# Designing a nanobody against a Eubacteriales restriction endonuclease

The target is a restriction endonuclease from unclassified Eubacteriales, possibly just one domain of it: MDGREFERFCAMLLQKNGFTKVQLTQASGDQGVDILAEKGGVQYAIQCKCYSSDLGNTPVQEVNAGRMIYGRHVGVVMTNRYFTRGAKEAAAQTNVLLWDRDTMKDFMRNI

The starting nanobody, numbered sequentially along its chain: QVQLVESGGGLVQAGGSLRLSCAASGSISINSRMGWYRQAPGKQRELVAAILFRFFEEYADSVKGRFTISRDNAKNTVYLQMNSLKPGDTAVYYCNLKIINSPGDEDYWGQGTQVTVSS

Predicted complex (target, then binder):
Amino acid sequence: MDGREFERFCAMLLQKNGFTKVQLTQASGDQGVDILAEKGGVQYAIQCKCYSSDLGNTPVQEVNAGRMIYGRHVGVVMTNRYFTRGAKEAAAQTNVLLWDRDTMKDFMRNI
Amino acid sequence: QVQLVESGGGLVQAGGSLRLSCAASGSISINSRMGWYRQAPGKQRELVAAILFRFFEEYADSVKGRFTISRDNAKNTVYLQMNSLKPGDTAVYYCNLKIINSPGDEDYWGQGTQVTVSS
Repeated sequence: MDGREFERFCAMLLQKNGFTKVQLTQASGDQGVDILAEKGGVQYAIQCKCYSSDLGNTPVQEVNAGRMIYGRHVGVVMTNRYFTRGAKEAAAQTNVLLWDRDTMKDFMRNI
Repeated sequence: QVQLVESGGGLVQAGGSLRLSCAASGSISINSRMGWYRQAPGKQRELVAAILFRFFEEYADSVKGRFTISRDNAKNTVYLQMNSLKPGDTAVYYCNLKIINSPGDEDYWGQGTQVTVSS
């Protein structure tokens, strides 16, 4: 699976859901942030993960650090899978949102 | 222009199975939705199943657990495996392809294939 394909798919999905200034970051080494976007005056730093298993807390920590480097209000981990309890607990203590498979499917209702 | 070629419909006894195929001509962006809609006489066309990208499947509630959609992106082909068929599944089944673009999506439809489930 080409992770860059999933990032481009996520970027398209955001555009269809009213996000603006949607920009893909560099393909590697970009501080755990794959997409920058805005909606309703909120600036987002988004990490996209296309895995075969559920996500733990590591992506949450990565995007939170990346969010601060990019000067964004909110971090997001966006995935085709689900999050473990540990990931949900970590996100609850940070400015990180978890957009799991069900959330992504909600975004797809406009497609 | 994209052309959609459907196959696999027919007459089957209740409880039986059918597999529909739909092949799209040309090179199709992976940022696309392929799927199946059906229309029974006197009813509106309804979504049966669709797959977006590589693995975001959607099913009508009436077919969950019985139908499986899959997509072979190398062949630009979508399949619908229909198991445990019921007379209520009788309809014309239409293949649909939506290519996701900005500003406008491109929407393509097949000619339809009849599925008839006898009791």

All structures and outcomes here are computed predictions of the binding interface, not measurements.

## 1. What does serine 102 to isoleucine do?

The binder's Ser102, in CDR3, has no lasting contact with the target. With isoleucine there, the modelled interface improves, and this design becomes the incumbent. Ile102 rests against the target's Met12, Gln15 and Lys16, probably burying helix surface that the small, polar serine leaves uncovered.

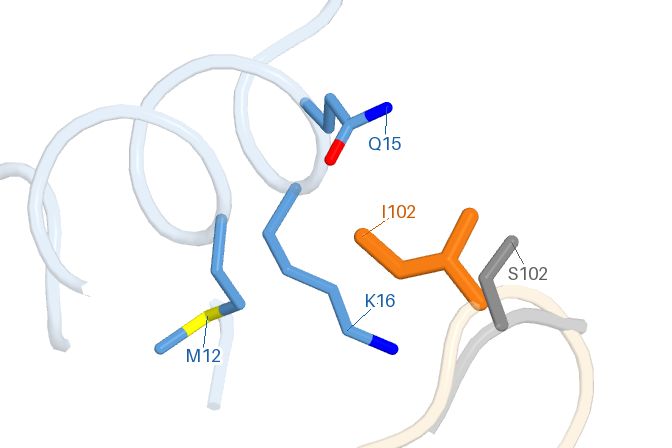
Serine 102 (gray) to isoleucine (orange), with the target's Met12, Gln15 and Lys16 in blue. These views use one predicted model apiece and draw its polar contacts as dashes; the text counts only contacts that most of the models share.

## 2. And serine 32 to asparagine?

Ser32, in the binder's CDR1, also lacks a steady partner on the target. The modelled interface deteriorates, so serine stays. Asn32 finds no partner either, and the contacts do not explain the loss.

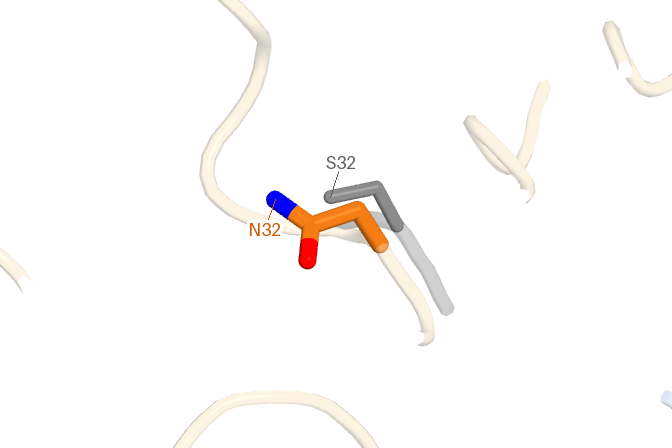
Serine 32 to asparagine, with no target residue near enough to draw.

## 3. What happens with asparagine 101 to glycine?

The binder's Asn101, in CDR3, makes a backbone hydrogen bond with the target's Lys16. The mutation leaves the modelled interface about the same and is not kept. Gly101 retains the bond, which suggests the asparagine side chain contributes little.

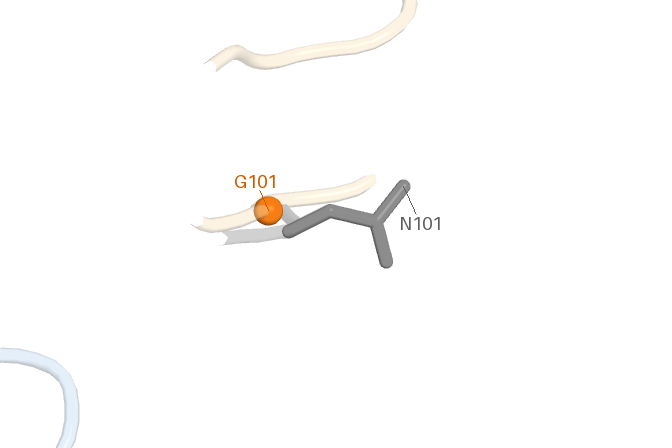
Asparagine 101 to glycine, with no target residue close enough to show.

## 4. How does asparagine 31 to isoleucine fare?

In CDR1, the binder's Asn31 lies against the target's Phe9. The modelled interface holds roughly level, and the incumbent stands. Ile31 reaches Arg8 and Met12 as well as Phe9, but touching more residues brings no clear gain here.

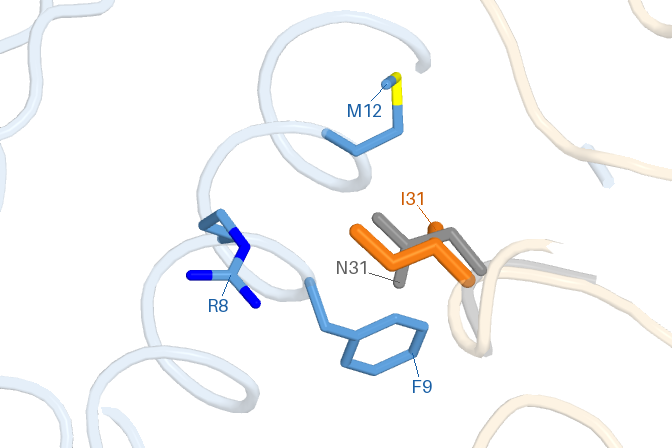
Asparagine 31 to isoleucine, beside the target's Arg8, Phe9 and Met12.

## 5. What about arginine 54 to tyrosine with phenylalanine 56 to leucine?

Both are in the binder's CDR2. Arg54 touches the target's Met1 and forms a salt bridge with Glu5, while Phe56 nestles among Phe9, Asn80, Arg101, Met104 and Met108.

The modelled interface deteriorates sharply, and the pair is dropped. No reliable binding arrangement is predicted. Losing the charge, the large ring or both could be responsible.

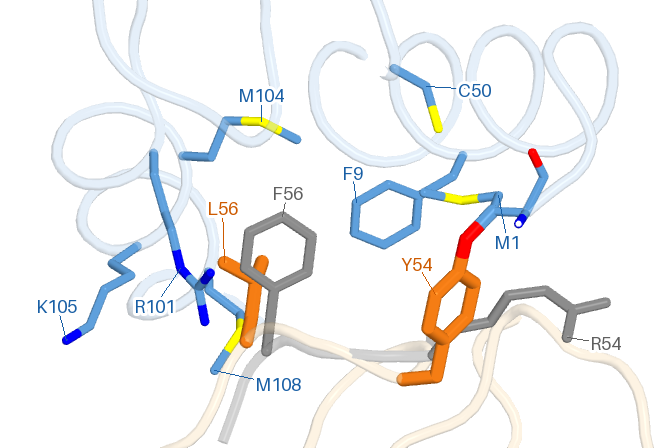
Arginine 54 to tyrosine and phenylalanine 56 to leucine, with target residues including Met1, Phe9, Arg101 and Met108.

## 6. Does leucine 52 to isoleucine matter?

Leu52, in the binder's CDR2, contacts the target's Phe9, Met108 and Ile111. The swap improves the modelled interface and joins Ile102 in the incumbent. Ile52 keeps Phe9 and Met108 but lets go of Ile111. Its branch nearer the backbone may suit this hydrophobic patch, though the contacts alone do not account for the gain.

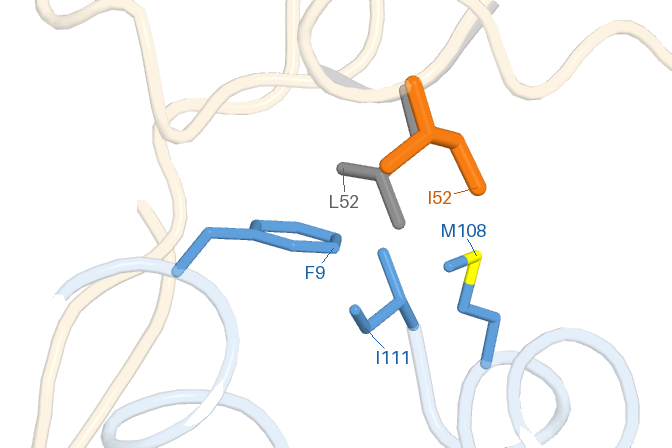
Leucine 52 to isoleucine, near the target's Phe9, Met108 and Ile111.

## 7. What comes of arginine 33 to tyrosine?

The binder's Arg33, in CDR1, leans on Ile111, the last residue of the target chain shown. Tyrosine makes the modelled interface deteriorate badly, and it is discarded. The nanobody's placement becomes uncertain, perhaps because a rigid, neutral ring cannot stand in for a flexible, positive side chain.

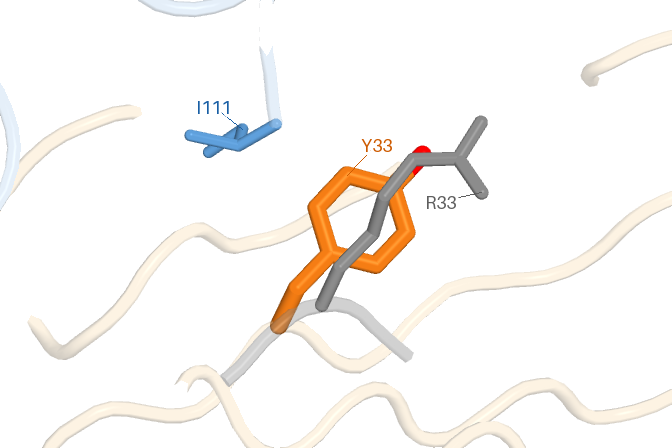
Arginine 33 to tyrosine, next to the target's Ile111.

## 8. How do phenylalanine 53 to isoleucine and lysine 98 to phenylalanine fare together?

The binder's Phe53, in CDR2, sits against the target's Met1, Glu5, Phe6 and Phe9. Its Lys98, in CDR3, touches Ile111.

A steep deterioration of the modelled interface follows, and neither mutation is kept. The prediction gives no dependable complex. One mutation removes a ring from an aromatic cluster and the other removes a charge near the target's chain end, but their effects cannot be separated.

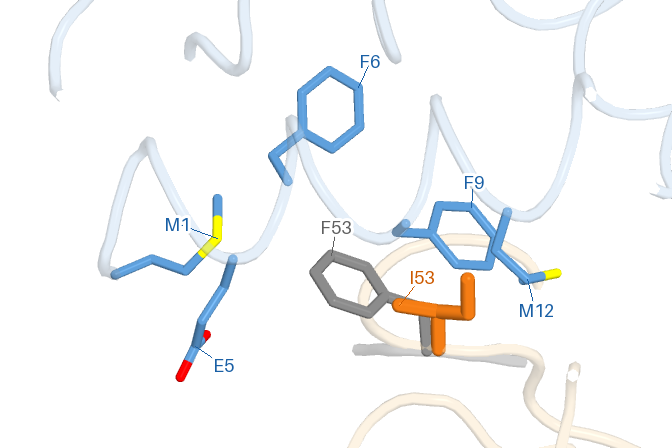
Phenylalanine 53 to isoleucine, overlaid on the earlier design's pose, with the target's Met1, Glu5, Phe6, Phe9 and Met12.

## 9. What does phenylalanine 56 to valine do?

The binder's Phe56 spans the target's Phe9, Asn80, Arg101, Met104 and Met108. With valine, the modelled interface deteriorates severely, so phenylalanine remains. No convincing complex emerges. Valine is hydrophobic but probably too small to bridge the two helices here, and a similar shortfall may have affected leucine in trial 5.

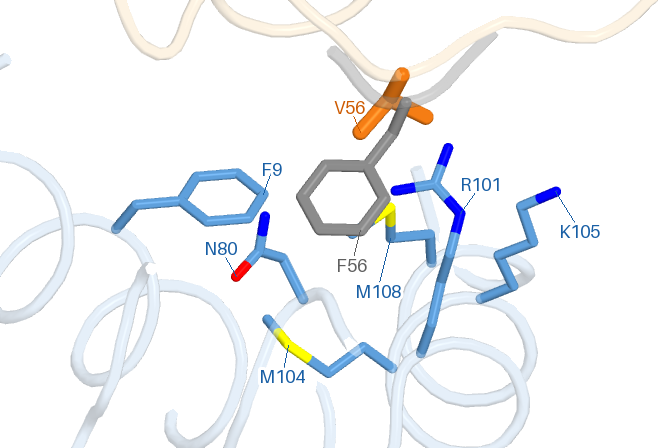
Phenylalanine 56 to valine, overlaid on the earlier design's pose, with target residues including Phe9, Arg101, Met104 and Met108.

## 10. And phenylalanine 55 to isoleucine?

The neighbouring CDR2 residue, Phe55, touches the target's Met1, Phe6, Cys50 and Asn80, and makes a backbone hydrogen bond with Arg101. The modelled interface is essentially unchanged, as is the incumbent.

Ile55 keeps Met1, Asn80 and the hydrogen bond, so a ring seems optional. Elsewhere, the binder's Glu57 gains a backbone hydrogen bond with the target's Lys105, while its Arg54 loses Met1 and Glu5.

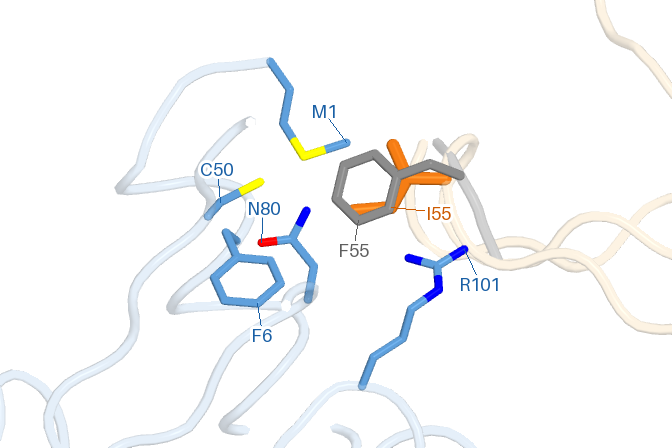
Phenylalanine 55 to isoleucine, among the target's Met1, Phe6, Cys50, Asn80 and Arg101.

## 11. What if asparagine 31 to isoleucine accompanies phenylalanine 55 to isoleucine?

In the incumbent, Asn31 still meets the target's Phe9, and Phe55 still contacts Met1, Phe6, Cys50, Asn80 and Arg101. Together the mutations improve the modelled interface, and both are carried forward.

Ile31 covers Arg8 and Phe9, and Ile55 keeps Asn80 and the bond to Arg101. The binder's Phe56 also picks up the target's Lys105. Neither mutation helped alone, so the pair may seat the nanobody better, although Ile31 was tried singly only before Ile52 arrived.

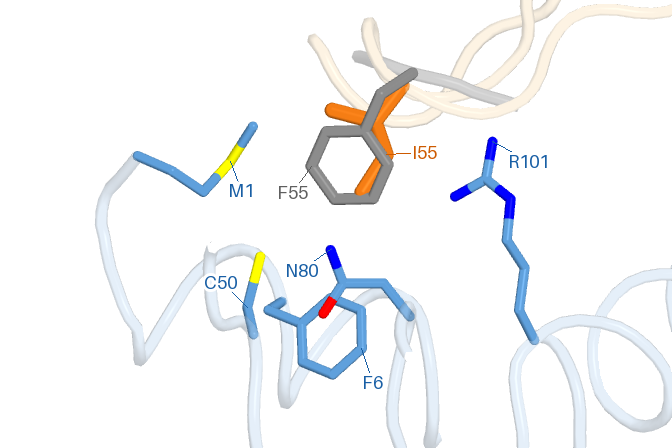
Phenylalanine 55 to isoleucine in the double mutant, with the target's Met1, Phe6, Cys50, Asn80 and Arg101.

## 12. How does isoleucine 102 to lysine fare?

The binder's Ile102 lies along the target's Met12, Gln15 and Lys16. Lysine causes a large deterioration in the modelled interface and is set aside. Lys102 holds no steady contact, and the binder's Asn101 loses its hydrogen bond with Lys16. Lost hydrophobic packing and repulsion between the two lysines are plausible causes.

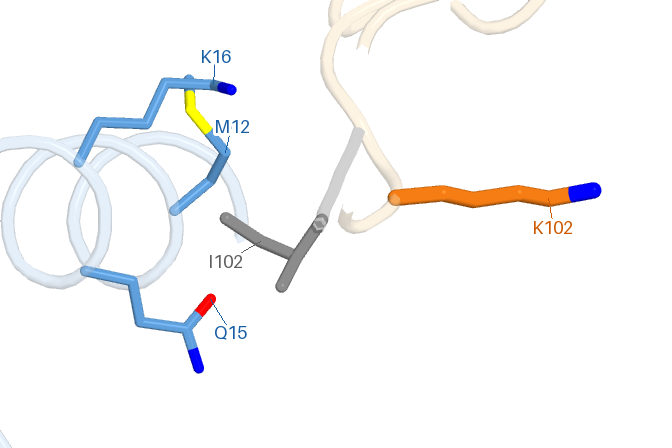
Isoleucine 102 to lysine, beside the target's Met12, Gln15 and Lys16.

## 13. What about isoleucine 100 to arginine?

Ile100, in the binder's CDR3, rests on the target's Ile111. The modelled interface deteriorates heavily, and isoleucine stays. The variant has no trustworthy predicted placement. A long, charged side chain probably fits poorly on this nonpolar spot, with the target's positive Lys16 nearby.

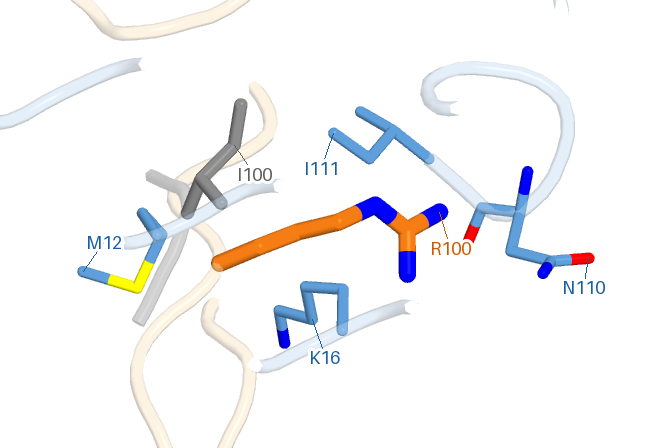
Isoleucine 100 to arginine, overlaid on the earlier design's pose, with the target's Met12, Lys16, Asn110 and Ile111.

## 14. What does phenylalanine 53 to tyrosine do?

This adds one hydroxyl to the binder ring that contacts the target's Met1, Glu5, Phe6 and Phe9. The modelled interface deteriorates markedly, and the incumbent stands. Yet Tyr53 keeps all those neighbours and adds a hydrogen bond to Phe6's backbone. Burying the hydroxyl may cost more than that bond repays.

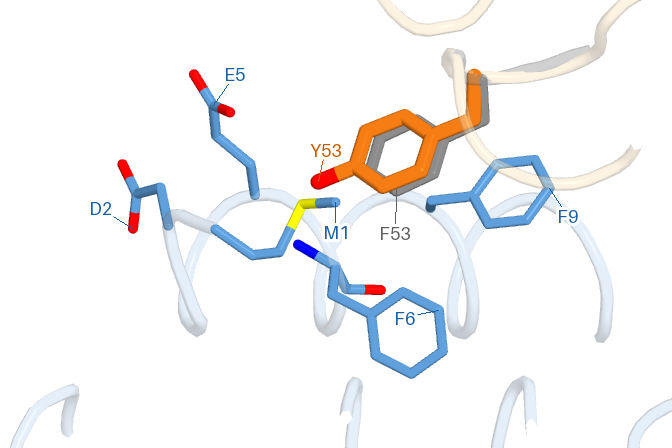
Phenylalanine 53 to tyrosine, with the target's Met1, Asp2, Glu5, Phe6 and Phe9.

## 15. What happens with arginine 33 to lysine?

The binder's Arg33 still touches the target's Ile111. With lysine, the modelled interface improves, giving a new incumbent. Lys33 keeps the contact and adds a hydrogen bond to Ile111's backbone. It preserves the charge that tyrosine removed, and its smaller tip may reach the chain end more easily than arginine's.

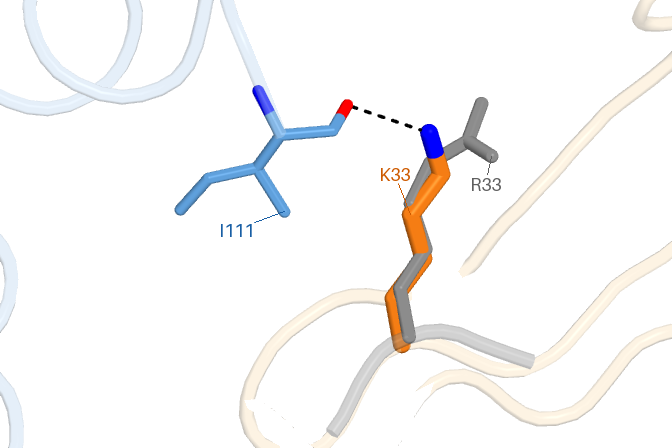
Arginine 33 to lysine, next to the target's Ile111.

## 16. What do isoleucine 31 to asparagine and phenylalanine 53 to tyrosine do together?

The binder's Ile31 now covers the target's Arg8, Phe9 and Met12, while Phe53 meets Glu5, Phe6 and Phe9. The modelled interface deteriorates greatly, and both mutations are rejected.

Asn31 retains only Met12, and Tyr53 hydrogen-bonds to the backbone of Glu5 and Phe6. Trial 14 makes tyrosine a likely contributor, but asparagine's share is unknown.

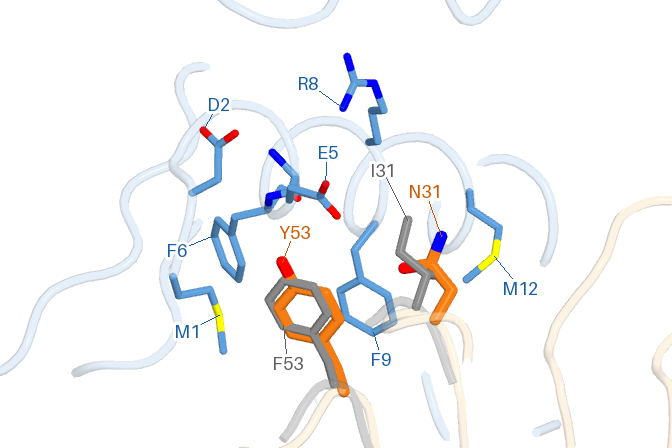
Isoleucine 31 to asparagine and phenylalanine 53 to tyrosine, with target residues including Glu5, Phe6, Arg8, Phe9 and Met12.

## What does this target want from a binder?

The best design comes from trial 15 and carries Ile31, Lys33, Ile52, Ile55 and Ile102. Its modelled interface is confidently predicted and far better than the starting one.

Its sequence is: QVQLVESGGGLVQAGGSLRLSCAASGSISIISKMGWYRQAPGKQRELVAAIIFRIFEEYADSVKGRFTISRDNAKNTVYLQMNSLKPGDTAVYYCNLKIINIPGDEDYWGQGTQVTVSS

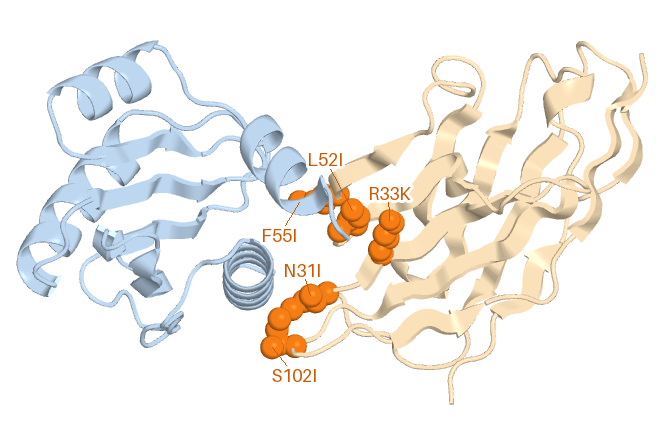
The final complex, target in pale blue and binder in pale orange, with mutated side chains as orange spheres.

The predictions favor a hydrophobic core around the target's Phe6, Phe9, Met104 and Met108, supplied by the binder's Phe53, Phe56 and Ile52. Isoleucines at binder positions 31 and 55 help as a pair.

Toward the target's Met12, Lys16 and Ile111, they favor isoleucines at binder positions 100 and 102, and a lysine at 33 to bond with the chain end. The binder's Asp105 keeps a salt bridge with Lys16, though it was never varied, and position 101 tolerates glycine.

They disfavor shrinking the binder's Phe56, adding a hydroxyl to Phe53, placing positive charge at 100 or 102, and putting tyrosine at 33 or asparagine at 32.